# A nanobody interface with *Armatimonas* DinB

The target was the putative damage-inducible protein DinB from *Armatimonas*, or possibly one domain of it: MNEIQNWLQQLDQTTQEWLSQLDDDATEAELTWQAFPDGHSIGALLVHIAEVEAYWLHHIACGEPYQDLEGEVLHAEIDQFGIKWPTPPPHPLSFYKSLLVTIRERTKTLIGALDNPRHTALRGEREFTLAWLMTHVIVHEAYHGGQAVLLQLQQRNATR

The starting binder was a nanobody of 116 residues: QVQLQESGGGLVQAGGSLRLSCAASGNVSGIVYTGWYRQAPGKEREFVAGITRSIPLYADSVKGRFTISRDNAKNTVYLQMNSLKPEDTAVYYCAASLRGEKYLYWGQGTQVTVSS

Co-folded model of the target and the binder:
């Protein structure tokens, strides 16, 4: 397994580790719930995870056109400093899983076609290595995946 | 405010094909997402396929067999269902979301029955 394939495997393993902790019977109400106005919701976190993967790995690393998944699903952008988290319409968990899978399949196609693990990409005038891009997306997903799992646990334990 | 009308359901043998239509009226220019969902008796509603402005989405159970498409001139979204299985038997609902709203608008549903 080459270095690029190892990064793609780690990305998949990261997703499986946190996503398997979400109960499959999550309700649409659980997925849109916010503890306070403009706070995090599980649905918004899943859309944000997909958006950031597509931005850095499809758009920046591989030159694909920018996809505004947050605008299309959340109807507003998430402020990256955590000030405002709009919540999506009440989709079932299977919708968000399908979004994540769709983005990941494109990631594997695009990144898997790179033949140089030292590939670099530009964002404006700043240069980023493939190692940085892959690590950044993995860490970002793990962070937000943990937030999603915690939100479900909080809701389910608050009803006891 | 939109209204959605599904059509194209029916009875088909396993291995067969059906094409569902979801015609939209009202504020159609505001639609940013249209999707298909299904519900079998005694089960939770599940996502089948959807289309945003930029990408189509598919549930794993239908990928490769179902295709979603949009005809903007007719304000209609289609679900082409091929290689149908008895497990696909359900009421199929169309849903849409409008820009700036946190609500899905739903159609009344169309029955799909796949016999073995």

Residues were numbered sequentially along each chain, without an antibody numbering scheme. Every structure and binding effect described here was computed rather than measured.

The site on the target comprised a stretch bearing Q67, E72 and H75, a proline-rich loop from T87 to P92, and a helix from S94 to E105. In the starting model, the binder's CDR2 reached both E72 and that helix, CDR3 lay against H75 and the proline-rich loop, and CDR1 touched H75, H91 and F95. Framework residues extended the interface. Each round introduced mutations into the running best and was judged against it.

## CDR2 and CDR3 around target E72 and H75

Round 1 introduced R53K/I55L/K102S. Binder R53 had grazed target E72, I55 had brushed target Q67, L69 and L99, and K102 had rested against target T87. In the prediction, the combination seemed to help binding, and it became the running best. Binder K53 and V32 now lay against target E72, L55 reached target T102, and S102 kept the contact with target T87. A closer fit of CDR2 may have been responsible, although no mutation was tested alone.

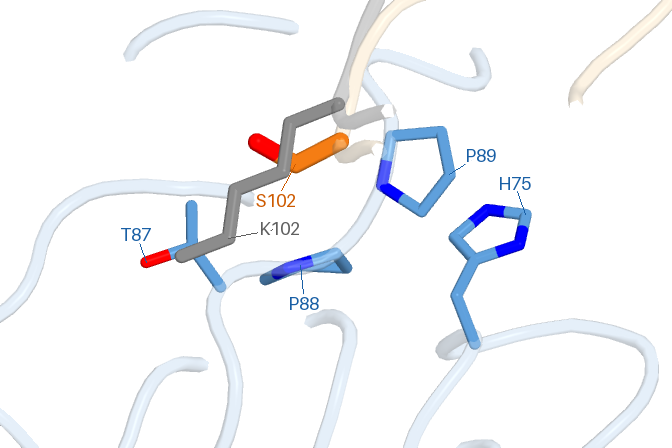
K102S beside target H75, T87, P88 and P89, with the old side chain in gray, the new one in orange and target residues in blue. The close-ups each come from a single predicted structure, whose polar contacts are dashed; the description keeps to bonds found in a majority of the models.

Round 2 tested E101D, shortening a CDR3 residue whose backbone hydrogen-bonded to target H75. Carrying it, the binder formed a predicted interaction that roughly matched that of the running best, and the mutation was not kept. D101 only skimmed the histidine, suggesting that the hydrogen bond contributed little.

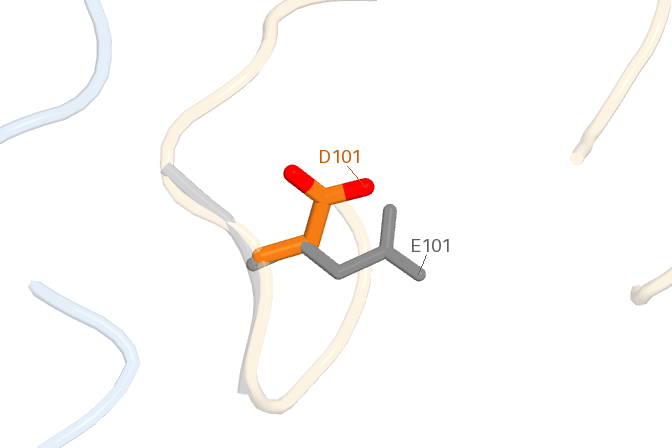
E101D, with no target residue near enough to be drawn.

In round 3, V32H/G100E replaced a valine resting on target E72 and a glycine at the margin of target H75. Per the model, the pair probably left recognition intact, and the running best stood. H32 contacted both target residues, and binder S97 gained a hydrogen bond to target H75. Binder L55 moved from target T102 to L69, while binder R45 lost its salt bridge to target E28. Gains and losses may have cancelled.

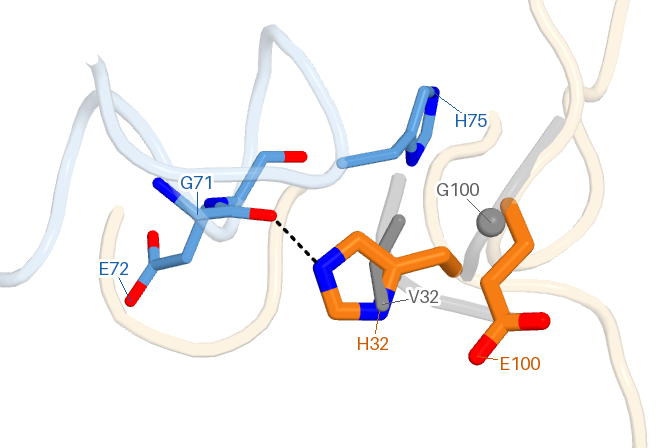
V32H/G100E with target G71, E72 and H75.

Round 4 applied K53N/S54M where the lysine lay against target E72 and the serine hydrogen-bonded to it. The variant was predicted to bind less tightly than the running best and was set aside. N53 formed its own hydrogen bonds to the glutamate, but M54 had no stable contact and binder L55 left target T102. Methionine lacks a hydroxyl to offer the carboxylate, and asparagine lacks lysine's complementary charge, so either could have contributed.

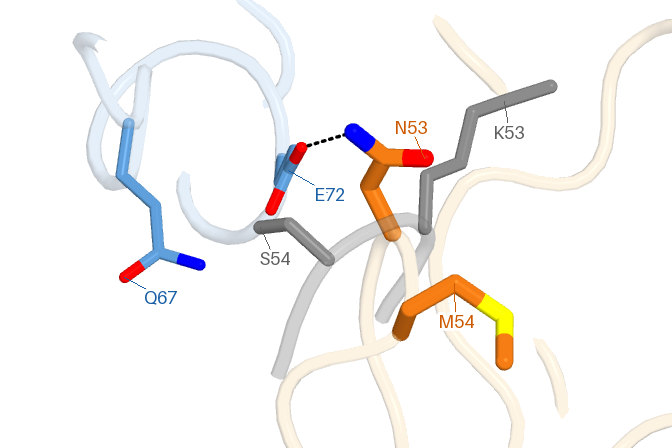
K53N/S54M with target Q67 and E72.

## The proline-rich loop and adjoining helix

Round 5, L55N/L104I, changed the leucines that met target T102 and target P89, P90 and H91, respectively. For this binder, the pair was computed to hinder binding severely, and it was discarded. I104 retained the loop contacts, whereas N55 merely brushed target Q67. Binder V32 and S102 also lost their contacts with target E72 and T87. Removing a nonpolar side chain from the helix was a plausible cause, though isoleucine's different branching could also have mattered.

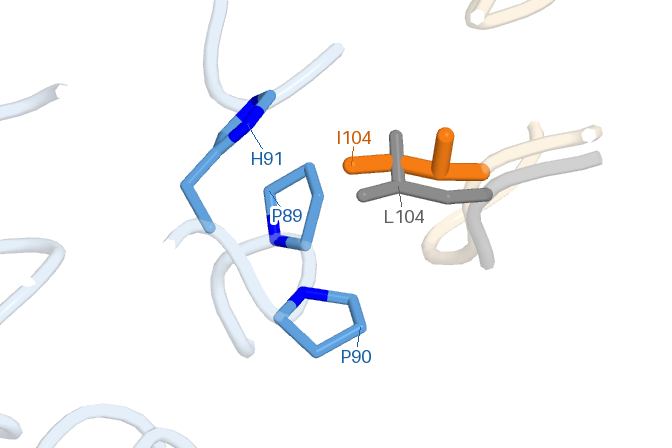
L104I with target P89, P90 and H91.

Round 6 combined Y33L/L98Q/G100Q. Binder Y33 had lain against target H91 and F95, while L98 and G100 scarcely reached target H75. Compared with the running best, these mutations produced looser modelled binding and were dropped. L33 kept target F95 but lost H91, and both glutamines remained peripheral. The contacts pointed tentatively to a need for an aromatic ring broad enough to span both target side chains.

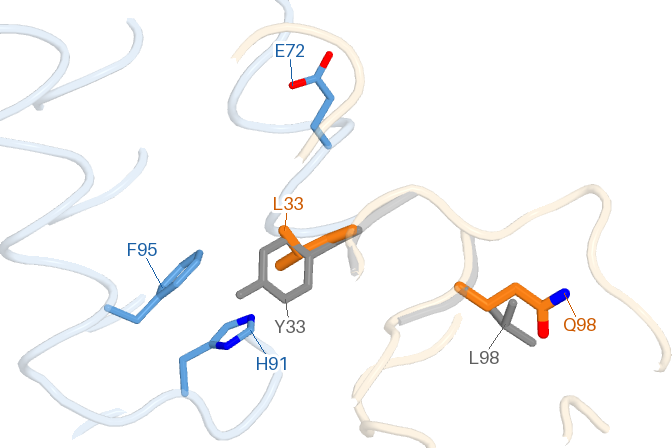
Y33L and L98Q with target E72, H91 and F95.

Round 7 made the single mutation L57I in a CDR2 residue seated on target F95, L99 and T102. It appeared to help predicted binding and was carried forward. I57 contacted target F95, S98 and L99, so the β-branched side chain probably fitted this part of the helix better. The gain came despite the loss of binder R45's salt bridge to target E28 and L55's contact with target T102.

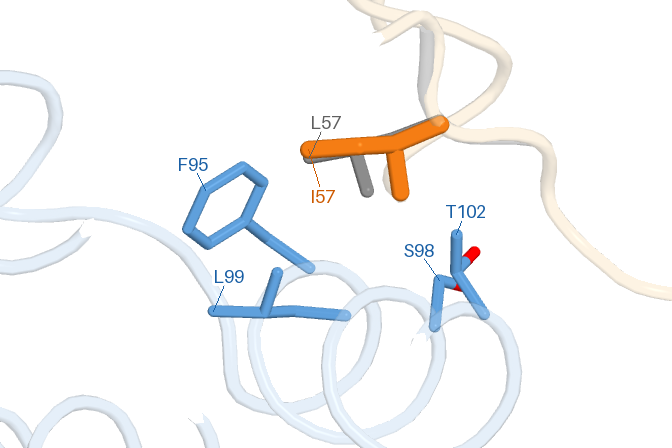
L57I with target F95, S98, L99 and T102.

In round 8, I57F/Y103F/L104F altered that isoleucine, a tyrosine grazing target P89 and P90, and the leucine on target P89, P90 and H91. With these mutations, the computed interaction was far weaker than that of the running best, which was retained. The model could not place the binder reliably, so no new contacts could be read. Crowding by the larger rings at binder positions 57 and 104 remained a conjecture.

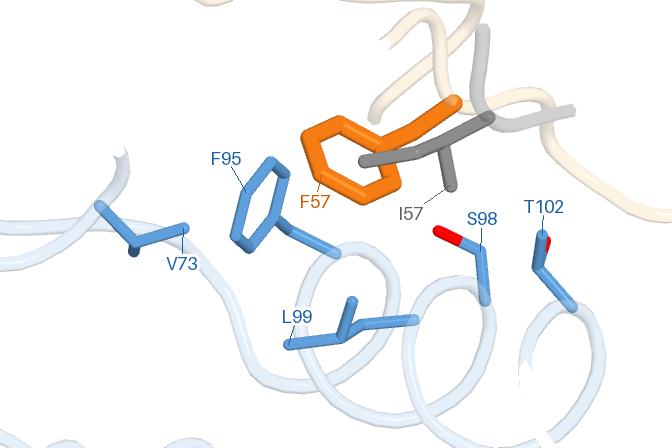
I57F with target V73, F95, S98, L99 and T102.

## Polar and aromatic contacts at target E72 and F95

Round 9 tested S54P alone, at the serine whose backbone and side chain both hydrogen-bonded to target E72. According to the model, it probably impaired recognition greatly, and serine was retained. P54 made no lasting target contact. Proline has neither a hydroxyl nor a backbone amide hydrogen, which likely left the carboxylate without these donors; its ring may also have distorted the loop.

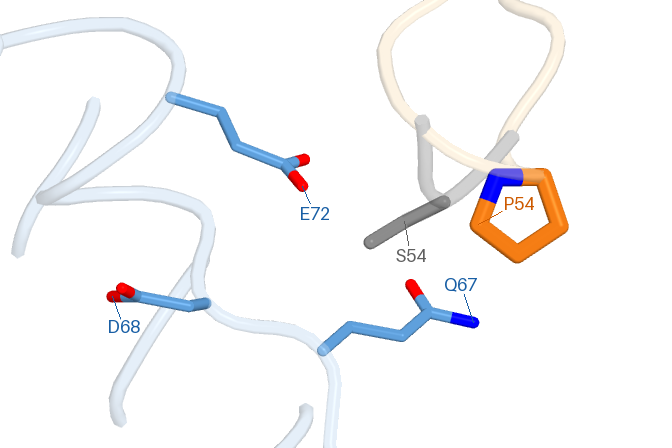
S54P with target Q67, D68 and E72.

Round 10, Y33F, removed the hydroxyl from the binder ring lying on target H91 and F95. This variant was expected to bind about as tightly as the running best and was not adopted. F33 preserved both contacts, while binder K53 gained a backbone hydrogen bond to target E72 and L55 met target Q67. The ring therefore seemed to matter more than its hydroxyl.

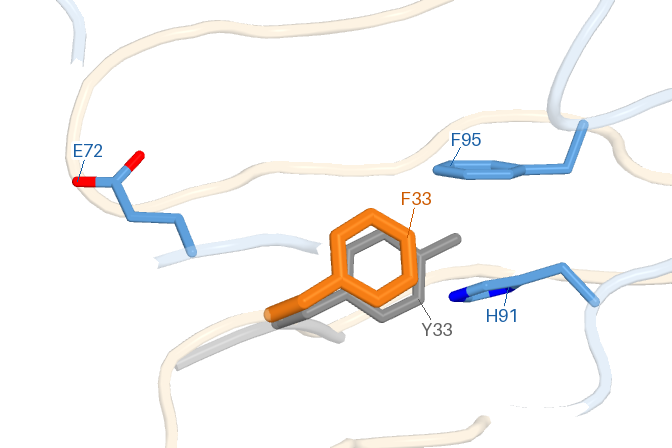
Y33F with target E72, H91 and F95.

Round 11 introduced Y33L/L55S, changing the same tyrosine and a leucine that by then only skirted target Q67, L69, T102 and I103. The pair strongly hindered predicted binding and was rejected. L33 again lost target H91, and new hydrogen bonds from S55 to target Q67 and from the binder's E101 backbone to target H75 did not compensate. Reduced nonpolar surface at either mutated position could have explained the decline.

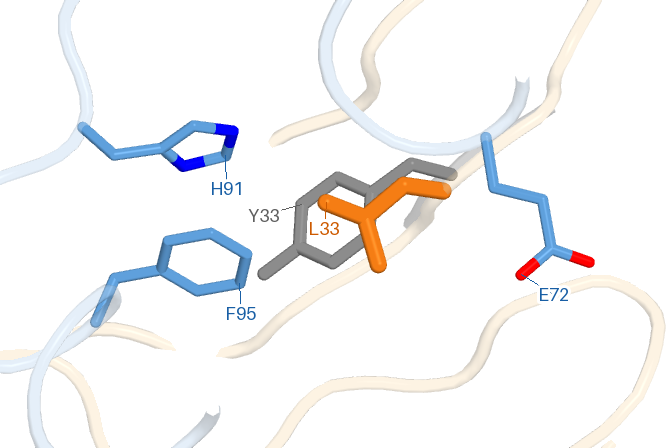
Y33L with target E72, H91 and F95.

In round 12, T52V/S54T/S97F replaced the threonine and serine hydrogen-bonded to target E72, along with a CDR3 serine lacking any stable contact. Relative to the running best, the set produced much looser computed binding and was not kept. V52 touched target E72 and V73 without a hydrogen bond, and T54 disengaged despite its hydroxyl. F97 met target H75 and P89, while binder S102 and L104 lost target T87 and P89, respectively. Both the lost bonding to the glutamate and a displaced CDR3 were plausible causes.

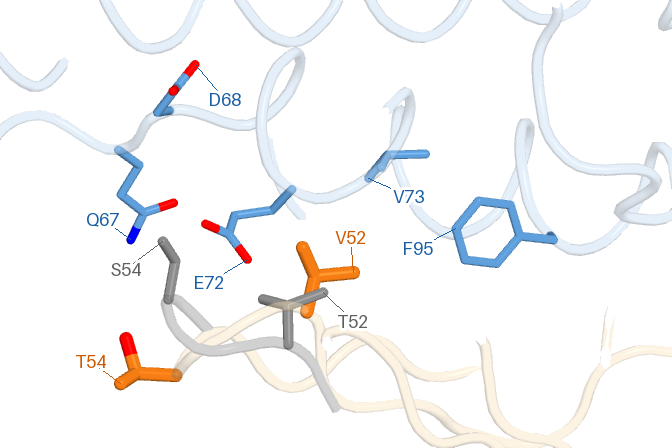
T52V and S54T with target Q67, D68, E72, V73 and F95.

## CDR3 along the target prolines

Round 13 tested Y103V at the tyrosine that lightly touched target P89 and P90. The mutation seemed not to matter for predicted binding, and the running best was unchanged. V103 was just as marginal, consistent with a position that contributed little to the interface.

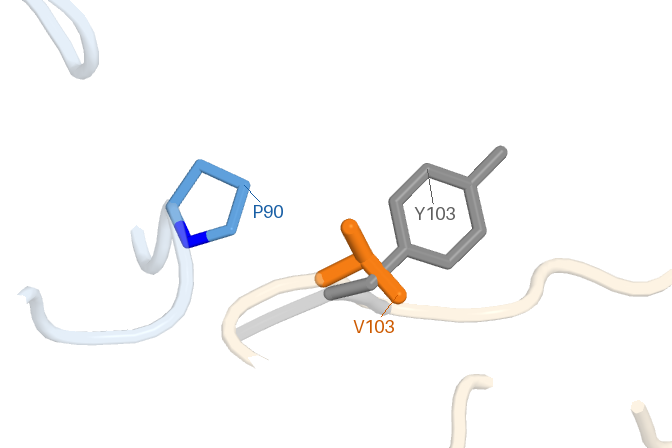
Y103V with target P90.

Round 14 combined A59I/L98T/L104T. Binder A59 and L98 had grazed target S98 and H75, respectively, whereas L104 had covered target P89, P90 and H91. Carrying these mutations, the binder formed a much weaker modelled interaction than the running best, and they were discarded. I59 and T98 stayed peripheral, but T104 only brushed target P90, and binder S102 lost target T87. Threonine was probably too short and polar to cover the prolines, although its effect was not isolated.

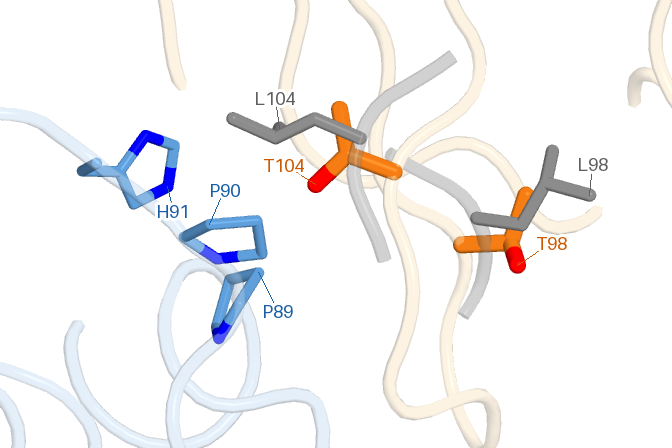
L104T and L98T with target P89, P90 and H91.

## CDR2 between target Q67 and the helix

Round 15, S54K/I57F/S102Y, changed the serine bonded to target E72, the isoleucine on target F95, S98 and L99, and the serine against target T87. Per the model, recognition was probably impaired severely, so the running best remained. K54 lost the glutamate and scarcely reached target Q67, Y102 made only glancing contacts, and binder L104 lost target P90. F57 still lay on the helix, and polar contacts gained elsewhere did not rescue the design. A positive charge was apparently no substitute for serine's hydrogen bonds, though the other mutations may have shared the cost.

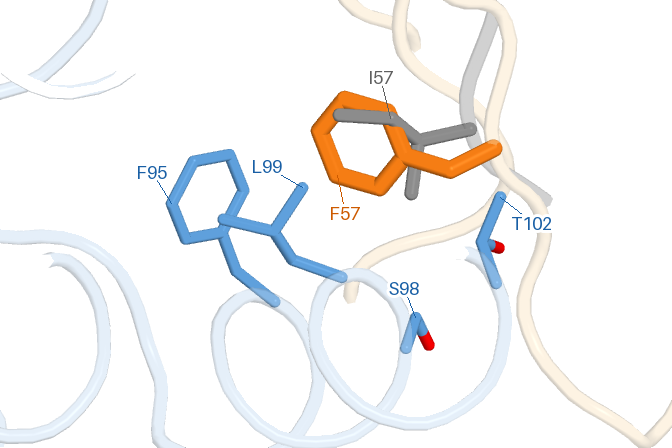
I57F with target F95, S98, L99 and T102.

Round 16 introduced T34M/P56L, at a CDR1 threonine without a stable target contact and a CDR2 proline grazing target T102. The variant was predicted to bind more tightly than the running best and replaced it. M34 and L56 engaged the target no more than their predecessors had. However, the backbone of binder S54 gained a hydrogen bond to target Q67, and L55 settled against target T102 and I103. The effect was thus probably indirect, perhaps through a freer CDR2 backbone or altered packing within the nanobody.

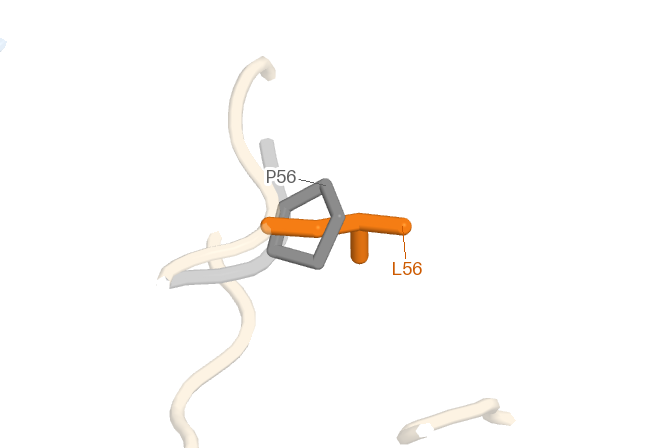
P56L, with no target residue within drawing range.

## What the target favored

The best design overall carried T34M/R53K/I55L/P56L/L57I/K102S. Its interface was modelled with confidence, and its predicted binding was far better than that of the starting binder.

Its sequence was: QVQLQESGGGLVQAGGSLRLSCAASGNVSGIVYMGWYRQAPGKEREFVAGITKSLLIYADSVKGRFTISRDNAKNTVYLQMNSLKPEDTAVYYCAASLRGESYLYWGQGTQVTVSS

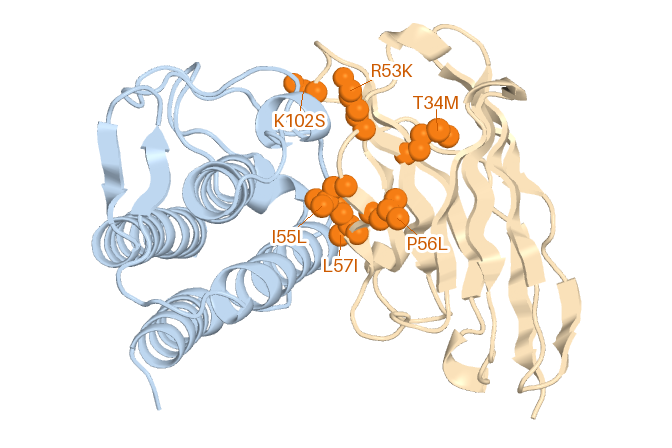
The whole final complex, with the target in pale blue, the binder in pale orange and side chains that differ from the start as orange spheres.

The predictions favored small hydrogen-bond donors facing target E72, namely binder T52 and especially S54. They also favored well-fitted nonpolar side chains: an aromatic ring at binder position 33 across target H91 and F95, isoleucine at 57 and leucine at 55 along the helix, and leucine at 104 over the prolines. In the framework, which was not varied, Y37 engaged target H91 and P92, F47 lay on target S94, F95 and S98, and K63 paired with target E105.

Binder positions 101 and 103 tolerated the single mutations tried. The predictions disfavored variants that replaced S54, put leucine at 33, made 55 or 104 polar, or placed phenylalanine at 57, although only S54P among these was tested alone. Hydrogen bonds added elsewhere did not make up for disturbing these central contacts.